# Side-chain changes in a minibinder against a DUF2059 protein

The site on this DUF2059 domain-containing protein from Gammaproteobacteria posed a mixed chemical problem. Its largely helical surface presented aromatic, aliphatic and methionine side chains alongside amides and charged groups. A binder had to cover the nonpolar surface without leaving polar groups cut off from both water and hydrogen-bonding partners. All structures and binding effects described here were computed, not measured.

Target sequence: MKQLILPLMLLASSPVTMAQEAPIDEMFRVMSMDKQLTGGFEAMLPIVDQITMQNKLDENAKEELKSIFRSWFEQDLEHEKMLNDLKALYMQIFSNSEIREITQFYQSPVGKKFLDNSAFLMQKGAQIGMQEAQSKQFLLMERVKPFLDRHKTDN

Starting binder sequence: SLRAIAYAEALSSRPFMSFLEIILVVSFILQKIREAEENGEDVEEAEEKAEEEAQEIMDDFNEAMDDYQEDIIEAAKEDREQ

Co-folded model of the target and the binder:
């Protein structure tokens, strides 16, 4: 009876099944790229609050707008296609050996910490960039004005 | 290597830049509609014009991001050849 159990357990844990994952697929699994995509999108939604303050939307309208963005992201965007296109892009740049190096970094303690905080860093980085850009908008407009004047069409 | 990680992070950021772009474009359109309402202007005309301007901005942004990605691909190929 115990000998029959051992062969079954060996078949269920065959190393061949574990050894067949392509390097790019392993990298995306280790990085949880599906969760990074979703988490990164959700991290951008609070930016609506900062932008819509200038548009004087009330709190209900802000939440409605966020819900519209979520529905578009969840229902209209092709998530598997985006992930597959990203894999193809990585493979244009990186060899399988380099993909394994990237994977090993994200399996390290600091790599895992980076992944765990990736959405937070993305959100705060976007806020920092927007705040700086908004505070310097008049300087950008001073640079852009001559370009607009050169490309102004007569009406 | 650190260089490979840097290229990987740059490539991973493209979808999020597109999400931010869309959020900013919708906000731009809403701002133009509100300004037209406050000024007593034709709101439908202001919305249509804002949508046309937003489409041009989005097209230019996407082209720039495509060029940036191709520059990354070329730089990585040159590094491998050295």
């Amino acid at each position: 009876m115990k000998q029959l159990i051992l062969p079954l357990m060996l078949l269920a844990s065959s190393p061949v099944t574990m050894a067949q994952e392509a390097p790019i697929d392993e990298m995306f699994r280790v990085m949880s790229m599906d969760k990074q995509l979703t988490g990164g999108f959700e991290a951008m939604l609070p930016i609506v609050d900062q932008i819509t303050m200038q548009n004087k939307l009330d709190e209900n309208a802000k939440e409605e707008l966020k819900s519209i963005f979520r529905s578009w992201f969840e229902q209209d965007l092709e998530h598997e296609k985006m992930l597959n296109d990203l894999k193809a892009l990585y493979m244009q740049i990186f060899s399988n050996s380099e993909i394994r190096e990237i994977t090993q970094f994200y399996q390290s303690p600091v790599g895992k910490k980076f992944l765990d905080n990736s959405a937070f860093l993305m959100q705060k980085g976007a806020q920092i960039g927007m705040q700086e850009a908004q505070s310097k908008q008049f300087l950008l407009m001073e640079r852009v004005k001559p370009f607009l004047d050169r490309h102004k069409t007569d009406n | 290597s650190l260089r490979a990680i840097a290229y990987a992070e740059a490539l991973s950021s493209r979808p999020f830049m597109s999400f931010l772009e869309i959020i900013l474009v919708v906000s731009f359109i809403l701002q133009k509609i509100r300004e037209a309402e406050e000024n007593g202007e034709d709101v439908e005309e202001a919305e249509e014009k804002a949508e046309e301007e937003a489409q041009e901005i989005m097209d230019d942004f996407n082209e720039a991001m495509d060029d940036y990605q191709e520059d990354i691909i070329e730089a990585a190929k040159e590094d491998r050849e050295q």

The 82-residue minibinder laid its first helix along the site, with further contacts from its second helix. Each candidate was made from, and compared with, the best design so far, called the baseline.

1. The I23V+R34K variant was predicted to be a weaker binder than the baseline. Binder Ile23 had rested against target Met44 and Phe69, while binder Arg34 had hydrogen-bonded to the backbone of target Asn55. The candidate could not be placed reliably on the target, so no new contacts were available to explain the loss.

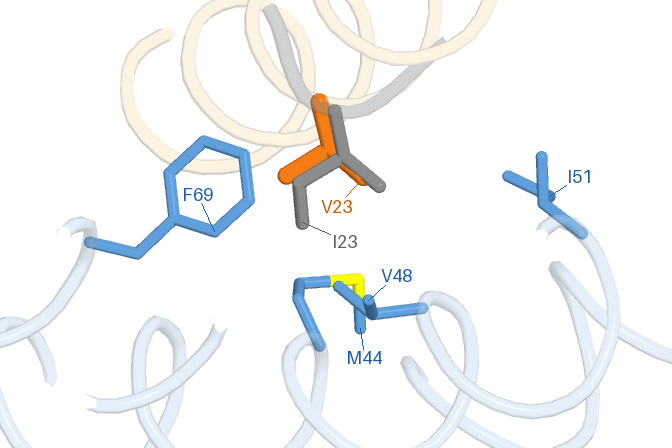
I23V near target Met44, Val48, Ile51 and Phe69, with the old side chain gray, the new one orange and target residues blue. Throughout, dashed lines are the polar contacts of just the one model drawn; a bond that most other predictions lack is treated as absent in the text.

2. The F16I+I23Q variant was expected to bind less tightly than the baseline. Binder Phe16 had covered target Gln36, Leu37, Gly40 and Met122. Again the modelled placement was uncertain, although removing a ring and putting an amide at a nonpolar contact plausibly cost hydrophobic packing.

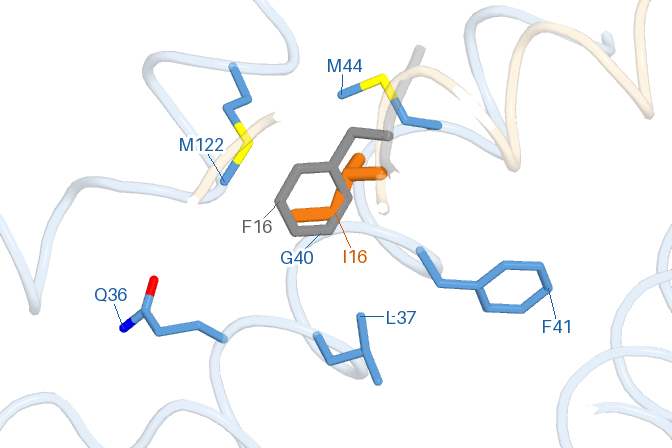
F16I beside target Gln36, Leu37, Gly40 and Met122.

3. With S12K+E21N, the predicted interaction was greatly reinforced. Binder Ser12 had only grazed target Met33 and Tyr90, whereas the longer lysine lay against Met33 and hydrogen-bonded to target Gln36 and Ser118. Binder position 21 made no lasting contact before or after, so lysine, with its nonpolar stem and polar tip, was the likelier contributor, though it was not tested alone. Both mutations entered the baseline.

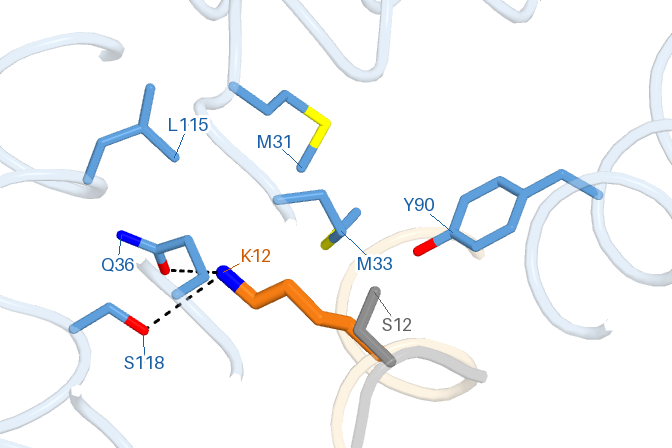
S12K among target Met33, Gln36, Tyr90 and Ser118.

4. I5Y+Q31L was predicted to render the binder far less potent at binding than the baseline. Tyrosine at binder position 5 kept contact with target Phe105 but lost Ile102, perhaps because a flat ring fitted poorly there. Binder Leu31 leaned on target Asn55 without the backbone hydrogen bond that glutamine had made.

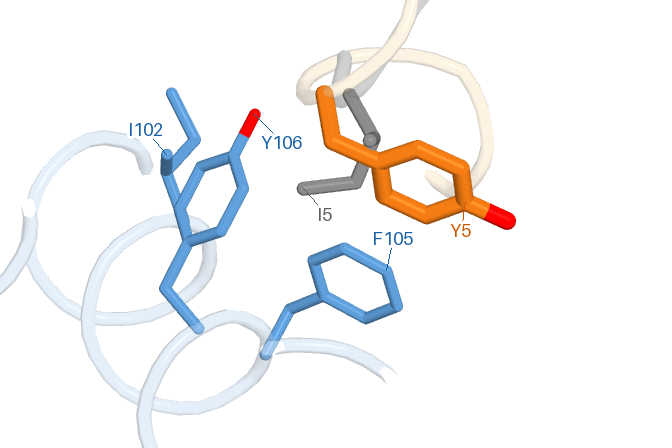
I5Y beside target Ile102, Phe105 and Tyr106.

5. The I5G+K12L variant was assessed next, and its computed binding was far weaker than the baseline's. Glycine left no side chain to engage target Ile102 and Phe105. Leucine still met target Met33 but had no polar tip for Gln36 and Ser118, so packing and hydrogen bonding were lost together.

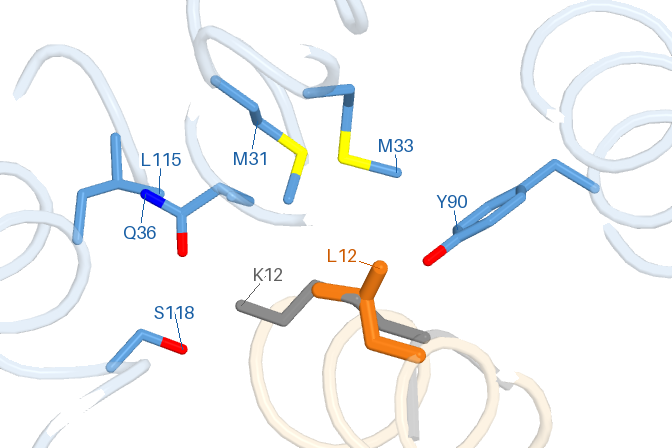
K12L near target Met33, Gln36 and Ser118.

6. The E9S+I23V variant was modelled as a much weaker binder than the baseline. Binder Glu9 had hydrogen-bonded to target Tyr106 and lain against Phe114; the shorter serine merely brushed Phe114. Binder Val23 retained target Phe69 but lost Met44. Both side chains may simply have been too short.

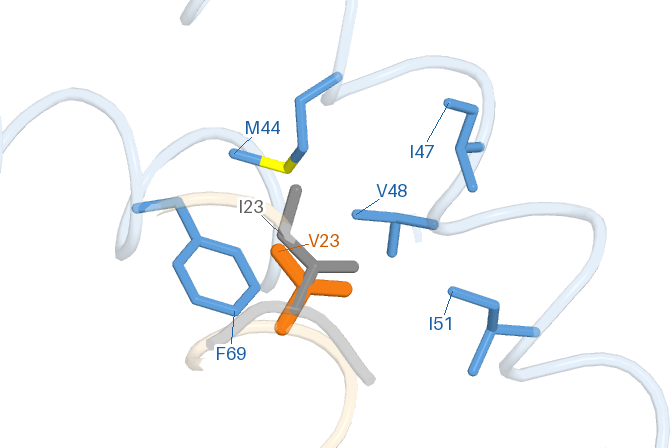
I23V beside target Met44, Ile47 and Phe69.

7. The K12Y+R80V variant was expected to hold the target less tightly than the baseline. Tyrosine touched target Met33 and Gln36 without reproducing lysine's hydrogen bonds. On the binder's second helix, Arg80 had formed a salt bridge with target Glu98 and a hydrogen bond to the backbone of target Ile93. Valine could offer only packing against Glu98.

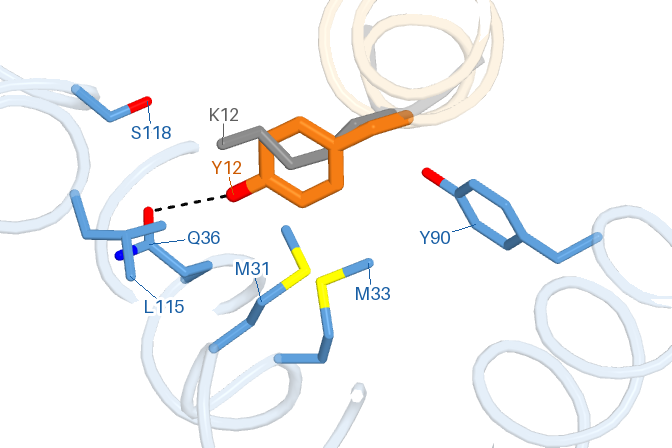
K12Y among target Met33, Gln36 and Ser118.

8. Due to I5N+L20M, the modelled interaction was undermined. The polar asparagine kept target Phe105 but lost Ile102, and binder Lys12 lost its hydrogen bond to target Ser118. Binder Met20 reached target Met44 as well as Ile47, a gain that apparently did not compensate.

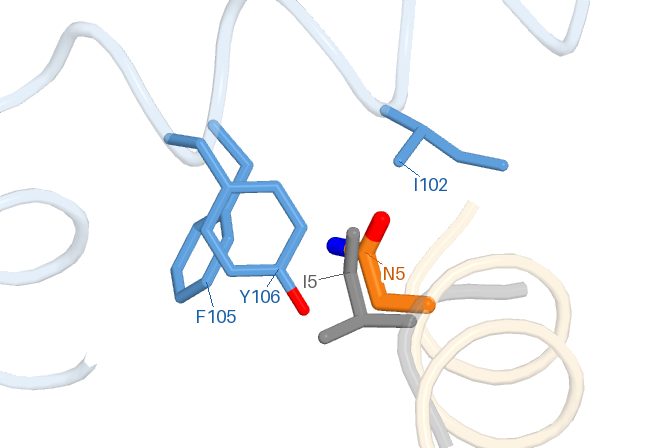
I5N near target Ile102, Phe105 and Tyr106.

9. P15H+L30T was predicted to leave the design a less potent binder than the baseline. Histidine met target Leu37 and Leu86 just as proline had, while the smaller, more polar threonine gave up target Leu65. Binder Ile5 and Ala8 also lost target Ile102, suggesting a shift in how the helix sat.

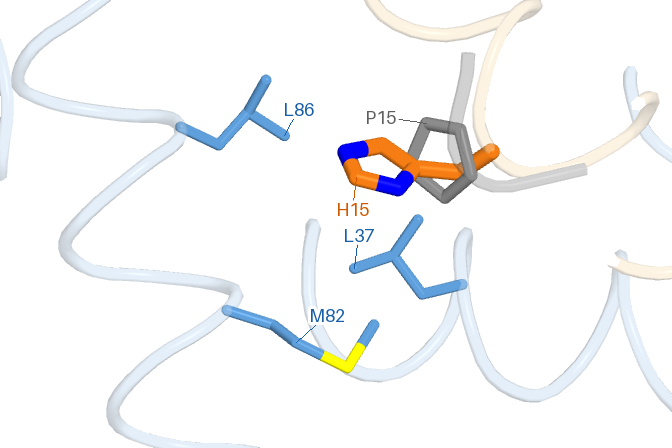
P15H beside target Leu37, Met82 and Leu86.

10. For the L30S+I73M variant, computed binding was weaker than that of the baseline. Serine lost target Leu65 and found no stable replacement, while methionine on the second helix kept target Ile93 and added Gln92. Together with the previous candidate, this suggested that binder Leu30 provided useful nonpolar bulk.

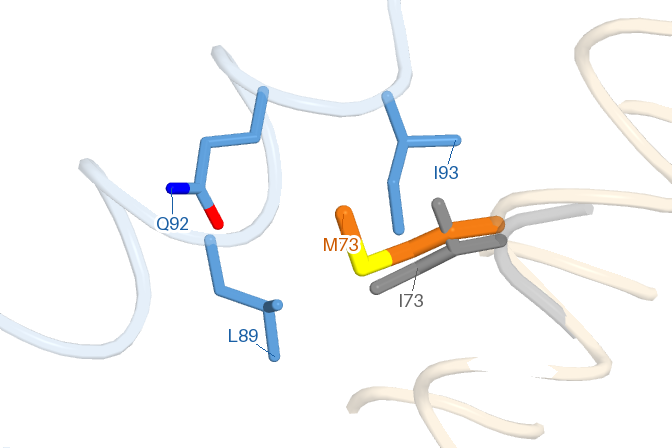
I73M near target Leu89, Gln92 and Ile93.

11. The I5V+E9Q variant was about the same as the baseline in predicted binding. Valine, branched like isoleucine, preserved contact with target Ile102 and Phe105 and added Tyr106. Glutamine kept the hydrogen bond to target Tyr106 and the contact with Phe114, implying that length and hydrogen bonding mattered more than charge at binder position 9. Neither mutation was carried forward.

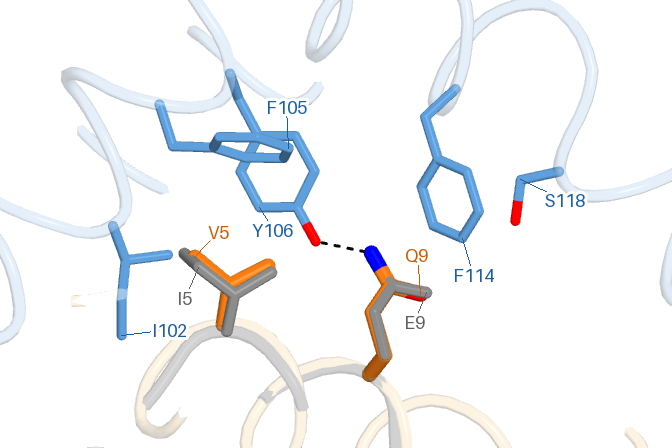
I5V+E9Q among target Ile102, Phe105, Tyr106 and Phe114.

12. The K12S+F16L variant was expected to bind less tightly than the baseline. Returning to serine removed the contacts with target Met33, Gln36 and Ser118. Binder Leu16 still reached target Gly40 and Met122, but no longer spanned Gln36 and Leu37 as the broader phenyl ring had.

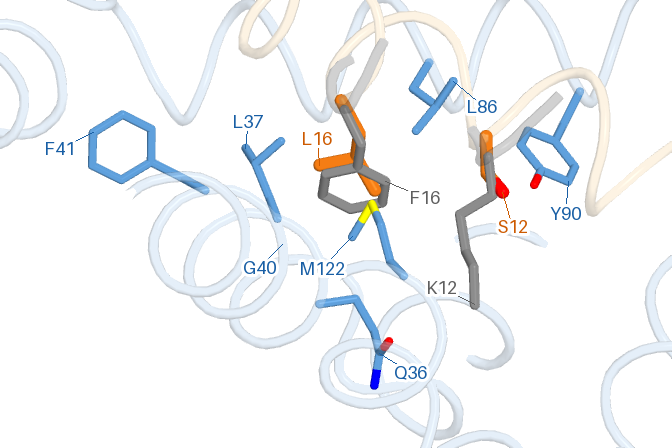
K12S+F16L near target Gln36, Leu37, Gly40, Tyr90 and Met122.

13. With A4K+S27G, the predicted interaction was strongly reinforced. Binder Ala4 had touched target Ile102; lysine instead lay along target Phe94 and Glu98 and formed a salt bridge with Glu101, a plausible match for this acidic patch. Glycine largely gave up serine's contact with target Ile51, while binder Ile23 gained target Ile47, possibly through closer seating of the helix. The contributions could not be separated, and both mutations joined the baseline.

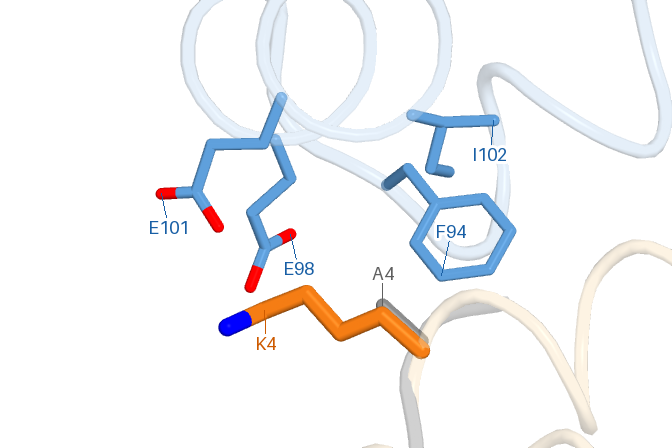
A4K beside target Phe94, Glu98, Glu101 and Ile102.

14. F16Y+M58N was predicted to leave binding about as potent as the baseline's. Tyrosine kept a ring against target Gln36, Gly40 and Met122, losing Leu37 but adding a hydrogen bond to the Gln36 backbone. Binder position 58, on the second helix, had no persistent target contact in either form. The baseline was kept.

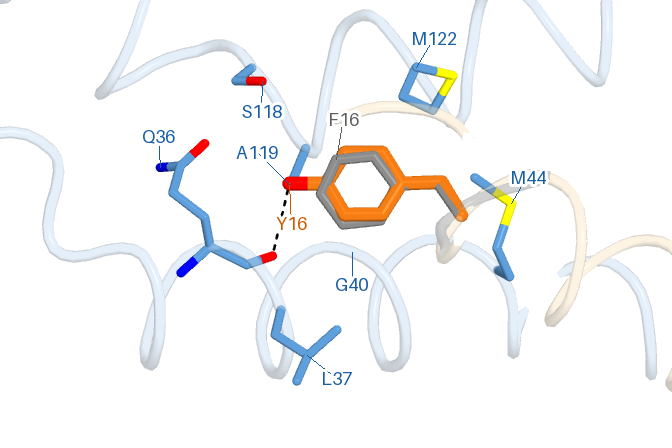
F16Y among target Gln36, Leu37, Gly40 and Met122.

15. The I5W+E38K variant was assessed next, and its modelled binding was weaker than the baseline's. Tryptophan met target Phe105, Tyr106 and Phe114 and hydrogen-bonded to Tyr106, yet lost Ile102. Binder Glu38 had lightly touched target Lys56; the charge reversal removed that contact and may have introduced repulsion.

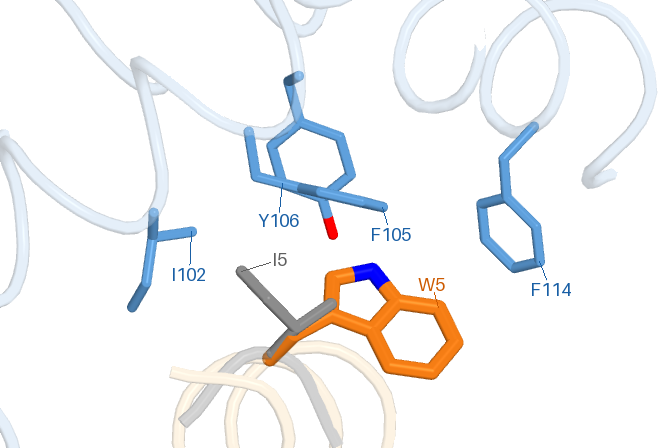
I5W near target Ile102, Phe105, Tyr106 and Phe114.

16. The I23V+V26I variant was predicted to be a far weaker binder than the baseline. Both binder positions still touched target Phe69, but Val23 again lost target Met44. Moving a methyl group one helical turn along apparently did not replace that reach, although this small contact change did not fully explain so large a drop.

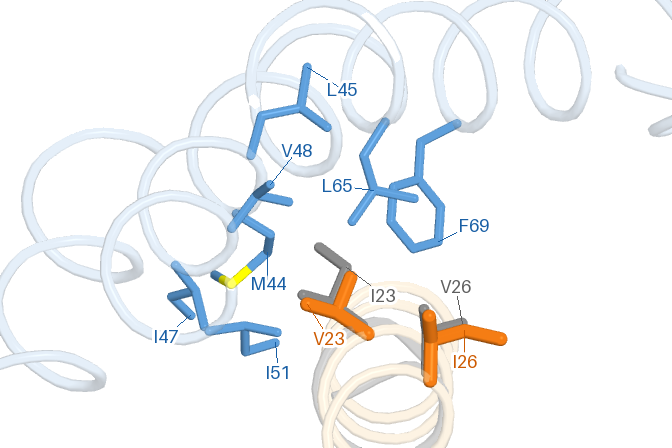
I23V+V26I beside target Met44, Ile47, Leu65 and Phe69.

17. The E9L+F19Y variant was expected to bind much less tightly than the baseline. Leucine could not hydrogen-bond to target Tyr106 and also lost Phe114. Binder Phe19 had nestled among target Leu37, Phe41, Trp72, Phe73 and Leu77; tyrosine kept only Phe41 and Phe73 and added Gly40. Its hydroxyl may have been poorly accommodated in this nonpolar pocket.

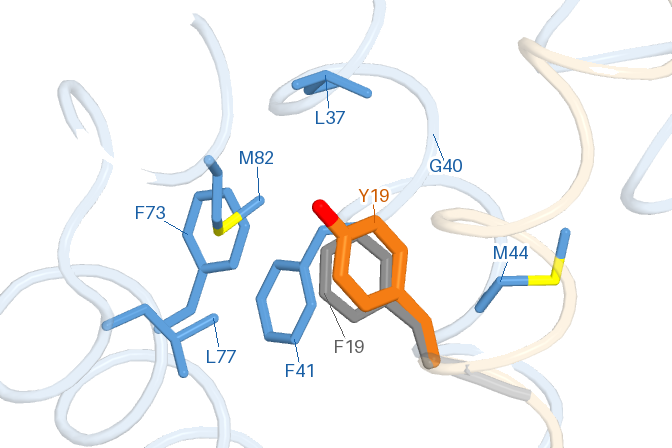
F19Y among target Leu37, Gly40, Phe41, Phe73 and Leu77.

The best design overall was candidate 13, which carried A4K+S12K+E21N+S27G and was predicted to bind far better than the starting design, with a confidently modelled interface.

Final binder sequence: SLRKIAYAEALKSRPFMSFLNIILVVGFILQKIREAEENGEDVEEAEEKAEEEAQEIMDDFNEAMDDYQEDIIEAAKEDREQ

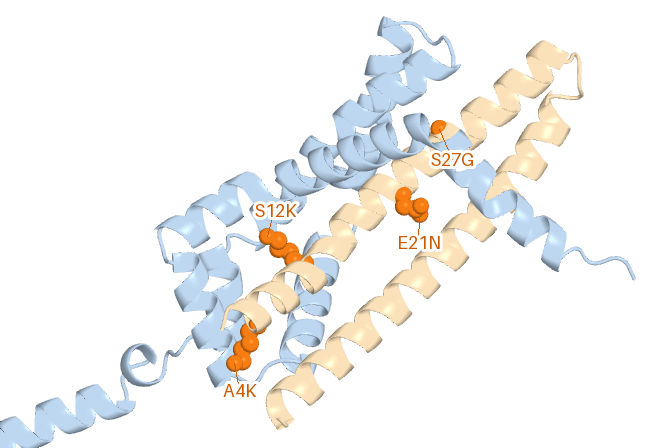
The final complex, with the target pale blue, the binder pale orange and side chains that differ from the start as orange spheres.

Because mutations came in pairs, preferences at single positions remained inferences. The predictions favored a nonpolar face on the binder's first helix: phenylalanine at 19 for the target's aromatic pocket, isoleucine at 23 to reach target Met44, phenylalanine or tyrosine at 16, and isoleucine or valine at 5 to span target Ile102 and Phe105.

Alongside that face, they favored long polar side chains: lysine at binder position 4 for target Glu101, glutamate or glutamine at 9 for target Tyr106, lysine at 12 for target Gln36 and Ser118, and arginine at 80 for target Glu98. Binder Asn21 and Gly27 accompanied the gains with little direct contact.

The changes to avoid in the binder, judging by the candidates with weaker predicted binding, were valine or glutamine at 23, aliphatic replacements at 16, a hydroxyl on the ring at 19, and aromatic residues, asparagine or glycine at 5. The predictions likewise disfavored small polar residues at 30 and the loss of hydrogen-bonding reach at 9, 12 or 80.